# Side-chain replacements in a minibinder against an *Oopsacas minuta* phosphatase

The starting design was a 70-residue minibinder that lay with its first and third helices against a largely loop-built surface of a protein-tyrosine-phosphatase from *Oopsacas minuta*.

Target: MASAISDFFRKKRSTQLWDAAEIYDNKLYYGGGYAADNLKELKAHKVTHIMNVADDVPNYHPNEFTYINLRVRDMGQDEGISRVFDQAFEKLDEIMKQDDARVLVHCAAGRNRSATITIAYVMHRDGIQLDKALKMVTTKRRVFIMRDNRTQLLQYEKKLYGKNTLKAEAFLVT

Starting binder: MNKYASDLTPEQRKIFNQAIDIYVEAKLKKAENGSSDKELEAIKTKQEDVLREKLGMTDKRVEQIMSQLD

In silico complex, binder last:
Amino acid sequence: MASAISDFFRKKRSTQLWDAAEIYDNKLYYGGGYAADNLKELKAHKVTHIMNVADDVPNYHPNEFTYINLRVRDMGQDEGISRVFDQAFEKLDEIMKQDDARVLVHCAAGRNRSATITIAYVMHRDGIQLDKALKMVTTKRRVFIMRDNRTQLLQYEKKLYGKNTLKAEAFLVT
Amino acid sequence: MNKYASDLTPEQRKIFNQAIDIYVEAKLKKAENGSSDKELEAIKTKQEDVLREKLGMTDKRVEQIMSQLD
């Protein structure tokens, strides 16, 4: 009886959890559109900034947060997500320096575009290569990096470090 | 180069996103739990049919979309 009741509440909490993962403690969250829409959880996590990576998700709470809109198209339709890396990382670095600022990085599903930005930012900020950055992020939230964005991440790793730690096939393992 | 999702109505975009999500979840579960290739291929075919039949997409456009998910 107590076990069944405990399981019910645990299951209910898991289906109502904020659709985001904490990448840097009290600073950077990564997720999808449901996380970006959830005003109660955004405020409970003291989010101040929202980096909307997507071209197809609105700013749900424009009067409540500071928005950075990157407008990246999904499904191989973009010129290339790396085109926004400099803009994104400059803004994220500014936010990371502010004691009271916290950012949600999101797209629609929270698996491809925002995951790509987050993984690339981890490489940029922590000075680690792609295999470790990917593992760090996937430990906290599942990703599904699509073909074009895998290429962008591999190219960015090579730009930063002169060599790659992963091949495209490794992105399908979590 | 064709735009895959920009021409879709909000309702069509919902159908598109559901089809993609179903296949992506199947791929992730196969990588984790080792479900059969036949099961994954059946799910892929079903979602390709959704894209063609409910959204009117050409075979070429469907192939381009699905190639992003491999």
């Amino acid at each position: 009886m107590a076990s069944a009741i405990s399981d019910f509440f645990r299951k209910k909490r898991s289906t109502q959890l904020w659709d985001a993962a904490e990448i840097y403690d009290n600073k950077l969250y990564y997720g999808g559109g449901y996380a970006a829409d959830n005003l109660k959880e955004l405020k409970a996590h003291k989010v101040t900034h929202i980096m909307n990576v997507a071209d197809d998700v609105p700013n749900y709470h424009p009067n409540e947060f500071t928005y950075i809109n990157l407008r990246v198209r999904d499904m191989g339709q973009d010129e290339g997500i790396s085109r926004v890396f400099d803009q994104a990382f400059e803004k994220l670095d500014e936010i990371m320096k502010q004691d009271d600022a916290r950012v949600l990085v999101h797209c629609a599903a929270g698996r491809n575009r925002s995951a790509t930005i987050t993984i690339a930012y981890v490489m940029h900020r922590d000075g680690i290569q792609l295999d470790k950055a990917l593992k760090m992020v996937t430990t906290k939230r599942r990703v599904f990096i699509m073909r074009d964005n895998r290429t962008q991440l591999l190219q960015y790793e090579k730009k930063l470090y002169g060599k790659n730690t992963l091949k495209a096939e490794a992105f399908l393992v979590t | 180069m064709n735009k895959y999702a920009s021409d879709l109505t909000p309702e069509q975009r919902k159908i598109f996103n559901q089809a993609i999500d179903i296949y992506v979840e199947a791929k992730l579960k196969k990588a984790e739990n080792g479900s059969s290739d036949k099961e994954l291929e059946a799910i892929k075919t079903k979602q390709e049919d959704v894209l063609r039949e409910k959204l009117g997409m050409t075979d070429k456009r469907v192939e381009q979309i699905m190639s992003q998910l491999d």

Binder Tyr4, Phe16, Ile65, Gln68 and Leu69 gathered around target Met75, while Val24, Lys27, Leu28 and Leu69 covered target Phe144. Binder Asp21, Glu25 and Glu32 formed salt bridges with target Arg111 and Arg142. All structures and outcomes here were computed, not measured. Each mutant was compared with the baseline, the best design up to that point.

## Mutant 1

Within the binder, p.Ser6Asp + p.Glu32Asp + p.Asp70Gln decreased predicted affinity. Glu32, on helix 1, had paired with target Arg142, which a shorter aspartate might struggle to reach. Ser6 and Asp70, in the terminal loops, had only grazed the target. The mutant could not be placed reliably, leaving the cause uncertain.

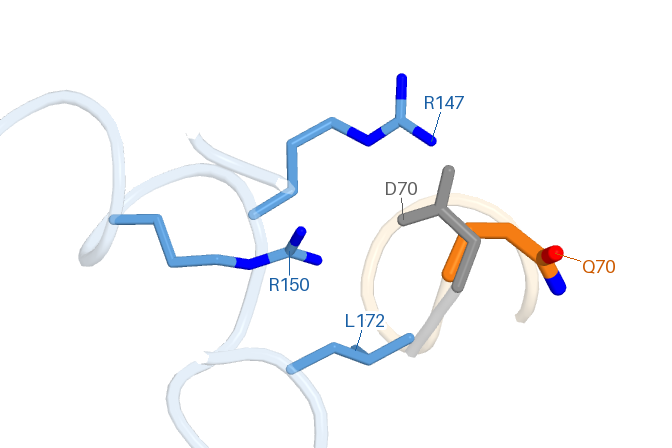
The p.Asp70Gln site beside target Arg147, Arg150 and Leu172, with the old side chain gray, the new one orange and target residues blue. In every panel, a dashed line is a polar contact in that particular model; some don't hold up in repeat predictions, and the text doesn't count them.

## Mutant 2

With p.Glu32Ala + p.Ile65Phe + p.Asp70Ser, predicted binding went down. Alanine removed the charge that had engaged target Arg142, and phenylalanine added bulk where Ile65, on helix 3, had met target Met75. No dependable arrangement emerged to separate these effects from the loss of the terminal aspartate.

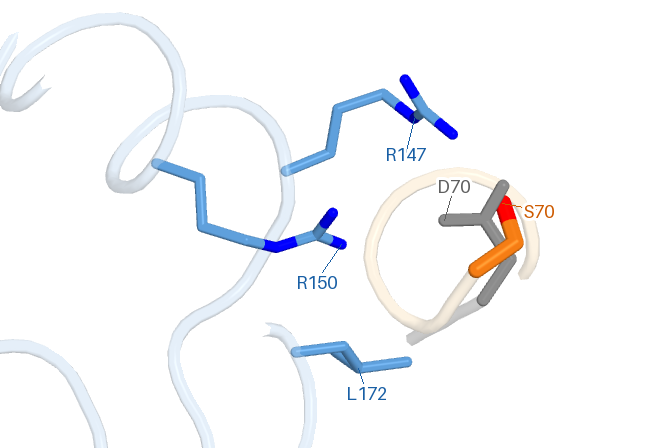
The p.Asp70Ser site with target Arg147, Arg150 and Leu172.

## Mutant 3

The pair p.Asp21Gln + p.Leu69Lys greatly destabilized the modelled complex, leaving its geometry uncertain. Asp21, on helix 1, had formed a salt bridge with target Arg111. Leu69, on helix 3, had nestled among target Met75, Phe144 and Met146, where burying a lysine's charge would probably be costly.

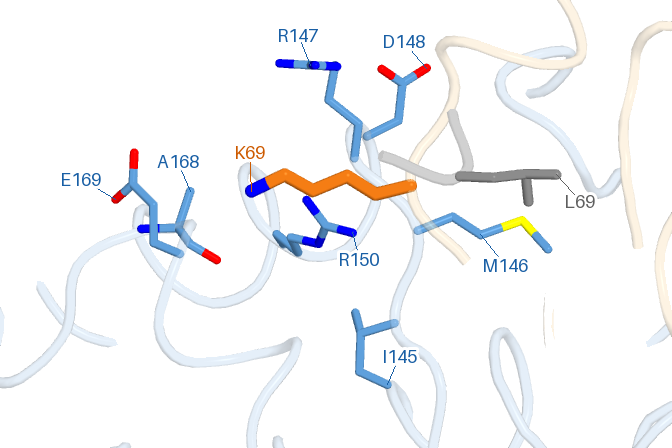
The p.Leu69Lys replacement, overlaid on the earlier pose, near target Met146, Arg147 and Asp148.

## Mutant 4

Against the baseline, p.Arg13Tyr + p.Val24Ala + p.Ile65Phe was predicted to bind worse. Tyrosine could not reproduce Arg13's salt bridge to target Asp56, and alanine offered less surface than Val24 to target Arg111 and Phe144. Phenylalanine again replaced a contact with target Met75. Without a trustworthy structure, none could be singled out.

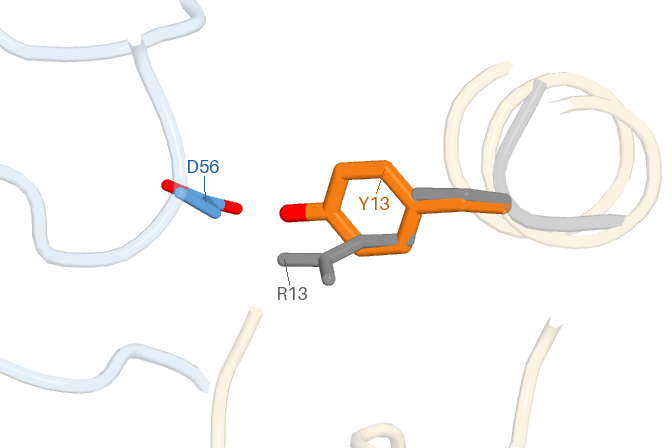
The p.Arg13Tyr replacement, overlaid on the earlier pose, beside target Asp56.

## Mutant 5

The p.Glu25Lys + p.Ala31Asp change on helix 1 sharply decreased predicted affinity. Glu25 had bridged target Arg111 and Arg142, so a positive lysine would plausibly be repelled. Aspartate introduced charge where Ala31 had brushed target Leu172. The mutant's placement was too uncertain to check either explanation.

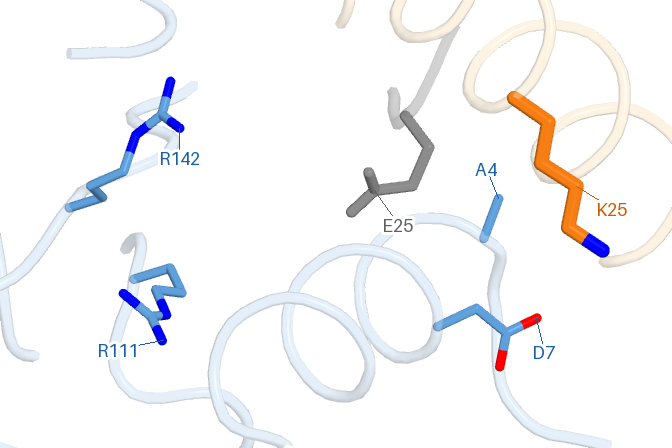
The p.Glu25Lys site with target Ala4, Asp7, Arg111 and Arg142.

## Mutant 6

When p.Asn17Arg + p.Leu69Met was made, predicted binding went up, and this mutant became the baseline. Asn17, on helix 1, had lacked a steady partner, whereas arginine formed a salt bridge with target Asp74, despite approaching target Arg113. Flexible, nonpolar Met69 kept leucine's contacts with target Met75, Phe144 and Met146. Binder Ile20 also reached target Met75, while Arg13 lost its salt bridge. Either replacement could have supplied the gain.

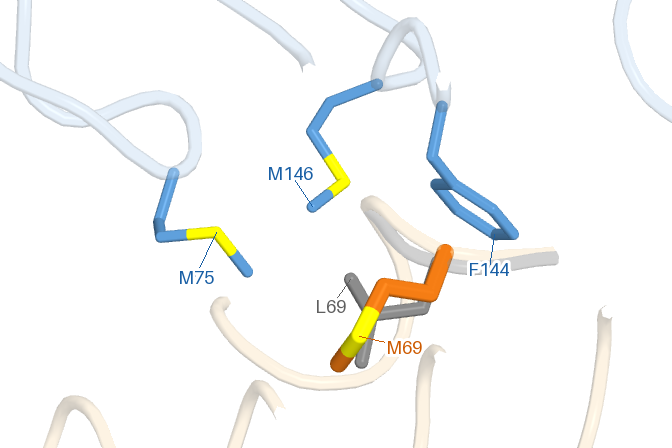
The p.Leu69Met site among target Met75, Phe144 and Met146.

## Mutant 7

The combination p.Arg17Asn + p.Ala31Ile + p.Met69Pro strongly destabilized the predicted complex. It removed the salt bridge to target Asp74 and exchanged a hydrophobic contact residue for proline, which could distort helix 3. Ala31 had made no steady contact. These explanations remained tentative because no reliable binding mode was found.

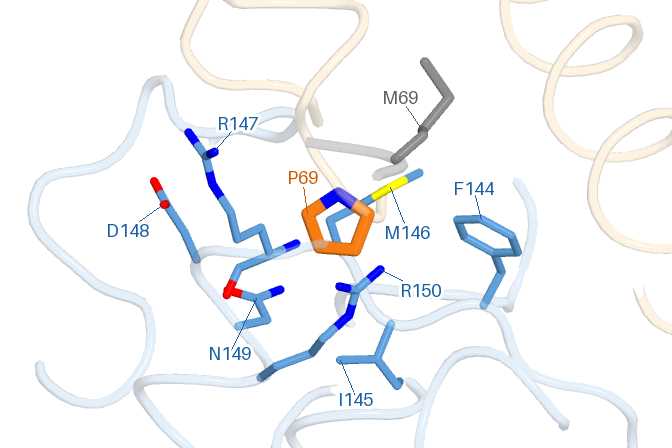
The p.Met69Pro replacement, overlaid on the earlier pose, near target Phe144, Met146 and Arg147.

## Mutant 8

Relative to the baseline, p.Lys29Ala + p.Ala31Leu + p.Ser67Gly was predicted to bind better, and it was carried forward. Leu31 just reached target Leu172, perhaps extending the nonpolar interface. Position 29, also on helix 1, had no steady partner before or after, and Gly67, on helix 3, gave up serine's hydrogen bond to target Arg147. The contacts explained the gain only weakly.

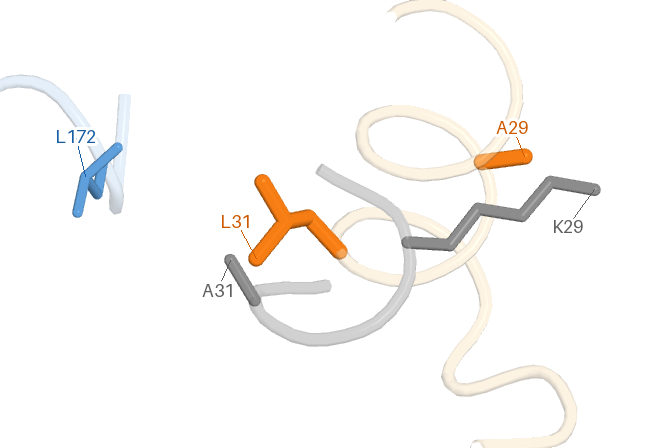
The p.Ala31Leu and p.Lys29Ala sites, with target Leu172.

## Mutant 9

Introducing p.Ala5Tyr + p.Ile22Glu lowered predicted affinity. In the N-terminal loop, Tyr5 kept alanine's backbone hydrogen bond to target Gln77 and added packing and a hydrogen bond with target Asp56. However, binder Tyr4 lost target Met75, possibly offsetting those additions. Position 22, on helix 1, made no steady contact in either form.

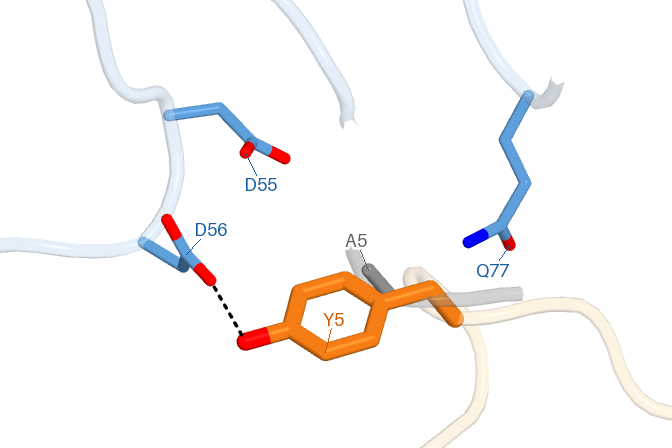
The p.Ala5Tyr site with target Asp55, Asp56 and Gln77.

## Mutant 10

With p.Met1Glu + p.Glu25Asn, predicted binding fell steeply. The N-terminal residue had no steady partner before or after. Asn25 made only a neutral hydrogen bond to target Arg111, where glutamate had formed a salt bridge, making this the likelier cause. Binder Tyr4 again lost target Met75.

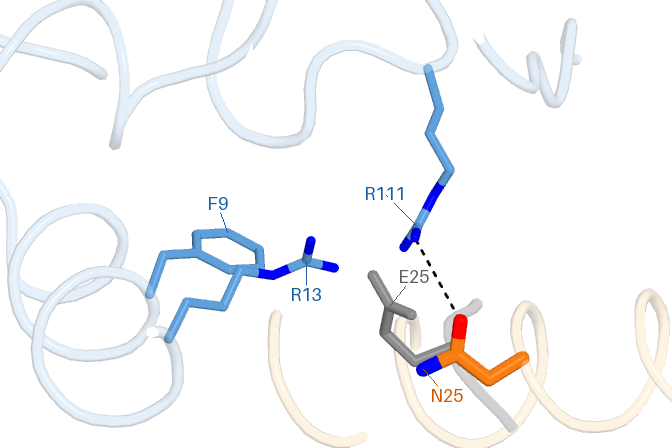
The p.Glu25Asn site with target Phe9, Arg13 and Arg111.

## Mutant 11

The pair p.Ile20Arg + p.Asp70Ala severely destabilized the modelled complex. Ile20, on helix 1, had rested against target Met75. Arginine kept that contact, reached target Met146 and paired with target Asp74, but it brought positive charge near target Arg113, and binder Val24 lost target Arg111. Ala70 retained the backbone hydrogen bond to target Arg150. Repulsion and crowding may have outweighed the new salt bridge.

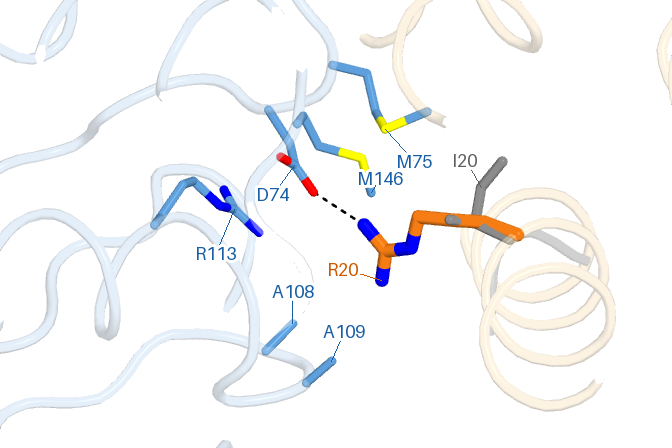
The p.Ile20Arg site with target Asp74, Met75, Arg113 and Met146.

## Mutant 12

Compared with the baseline, p.Ala5Pro + p.Leu28Met was predicted to bind better and took its place. Pro5 traded a backbone hydrogen bond to target Gln77 for packing against it, and may have stiffened the loop. Met28, on helix 1, preserved leucine's contacts with target Arg142 and Phe144. Binder Arg61 also gained a hydrogen bond to target Gln77. The replacements' contributions could not be separated.

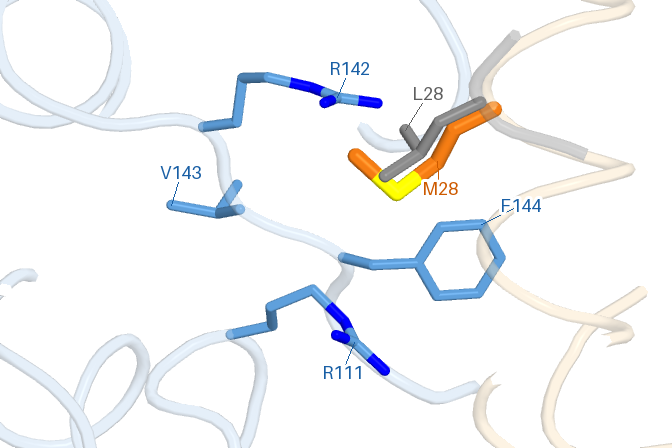
The p.Leu28Met site with target Arg111, Arg142, Val143 and Phe144.

## Mutant 13

The p.Ser6Asn + p.Gln64Lys change reduced predicted affinity. Asn6 lost serine's light contacts with target Asp55 and Arg73, while neither residue at position 64, on helix 3, engaged the target steadily. Such small contact changes did not clearly explain the result.

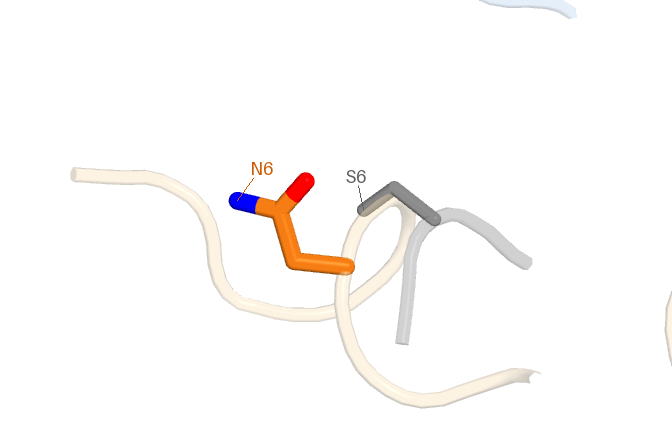
The p.Ser6Asn site, with the old binder overlaid on the new pose and no target residue close enough to draw.

## Mutant 14

On making p.Asp21Gly + p.Ser36Pro, predicted binding rose, and both replacements were kept. Gly21 merely skimmed target Arg111, surrendering aspartate's salt bridge, and loop position 36 remained without a steady partner. Binder Arg17 left target Asp74 and Arg113 and hydrogen-bonded to the backbone of target Asp56. Relief of repulsion from Arg113 might have helped.

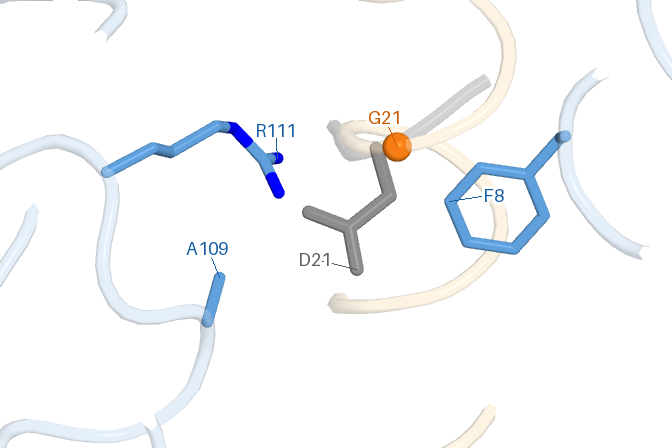
The p.Asp21Gly site with target Phe8, Ala109 and Arg111.

## Mutant 15

The combination p.Tyr4Lys + p.Ser6Asn + p.Gln68Asn greatly destabilized the predicted complex. Lys4 lost the aromatic ring's contacts with target Arg73 and Gly76. Asn6 leaned on target Arg73 instead of hydrogen-bonding to target Asp55. On helix 3, the shorter Asn68 still hydrogen-bonded to target Arg147 and Asp148 but no longer reached Met75 or Met146, suggesting that polar contacts could not replace the lost packing.

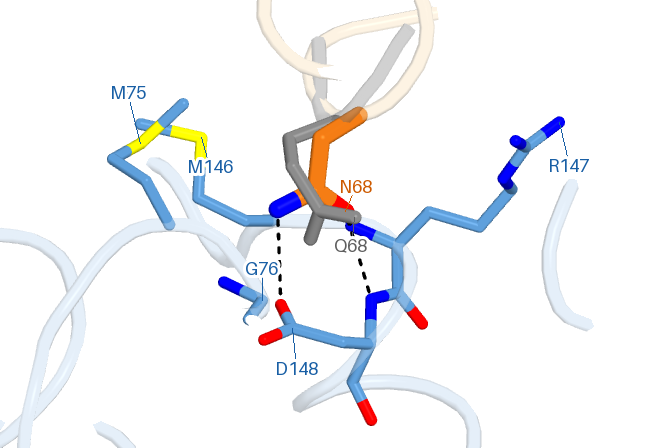
The p.Gln68Asn site with target Met75, Met146, Arg147 and Asp148.

## Mutant 16

Against the baseline, p.Phe16Ser + p.Glu25Trp + p.Met28Gln was predicted to bind far worse. On helix 1, polar residues replaced Phe16, which had covered target Met75, and Met28, which had met target Arg142 and Phe144. Bulky tryptophan replaced a glutamate that by then only grazed target Arg142. Lost hydrophobic contact was a plausible cause, but the mutant had no dependable placement.

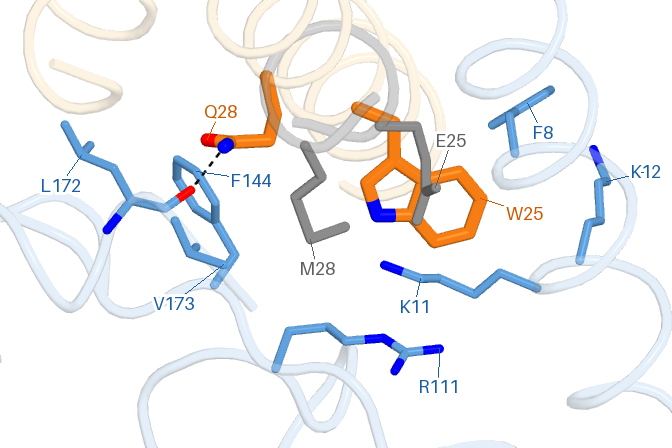
The p.Glu25Trp and p.Met28Gln sites with target Phe8, Arg111, Phe144 and Leu172.

## The final design

Mutant 14 was the best overall, combining the replacements of mutants 6, 8, 12 and 14. It had a confidently modelled interface and was predicted to bind far better than the start.

Final binder: MNKYPSDLTPEQRKIFRQAIGIYVEAKMAKLENGSPDKELEAIKTKQEDVLREKLGMTDKRVEQIMGQMD

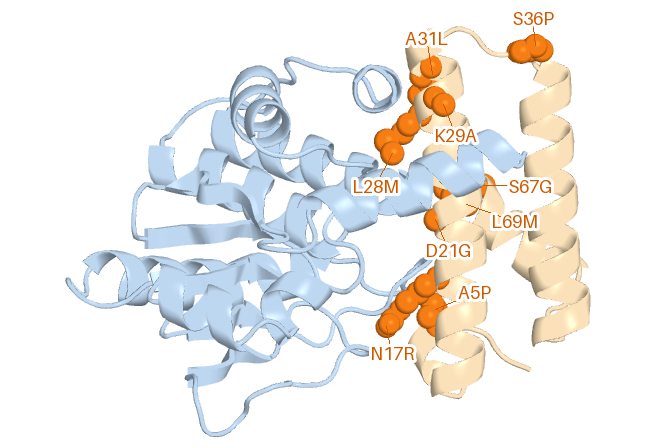
The final complex, with the target pale blue, the binder pale orange and side chains differing from the start as orange spheres.

## What the target favored

Because replacements came in groups, individual preferences remained inferences. The predictions favored nonpolar cover for target Met75, Phe144 and Met146, supplied chiefly by binder Phe16, Ile20, Val24, Met28, Ile65 and Met69, with Leu31 reaching target Leu172. Binder Gln68 was long enough to combine packing with hydrogen bonds to target Arg147 and Asp148, while Tyr4, Pro5 and a small, polar Ser6 fitted the target's loops.

Around this core, the predictions favored binder Arg13 and Arg17 near target Asp56, and acidic Glu25, Glu32 and Asp70 toward the target's arginines, although Glu25 made little contact by the end. The salt bridge from binder position 21 was dispensable.

The changes to avoid, on these predictions, were charged or polar residues in the hydrophobic core, proline at binder position 69, a shorter side chain at 68, and positive charge at 20 or 25, close to the target's arginines.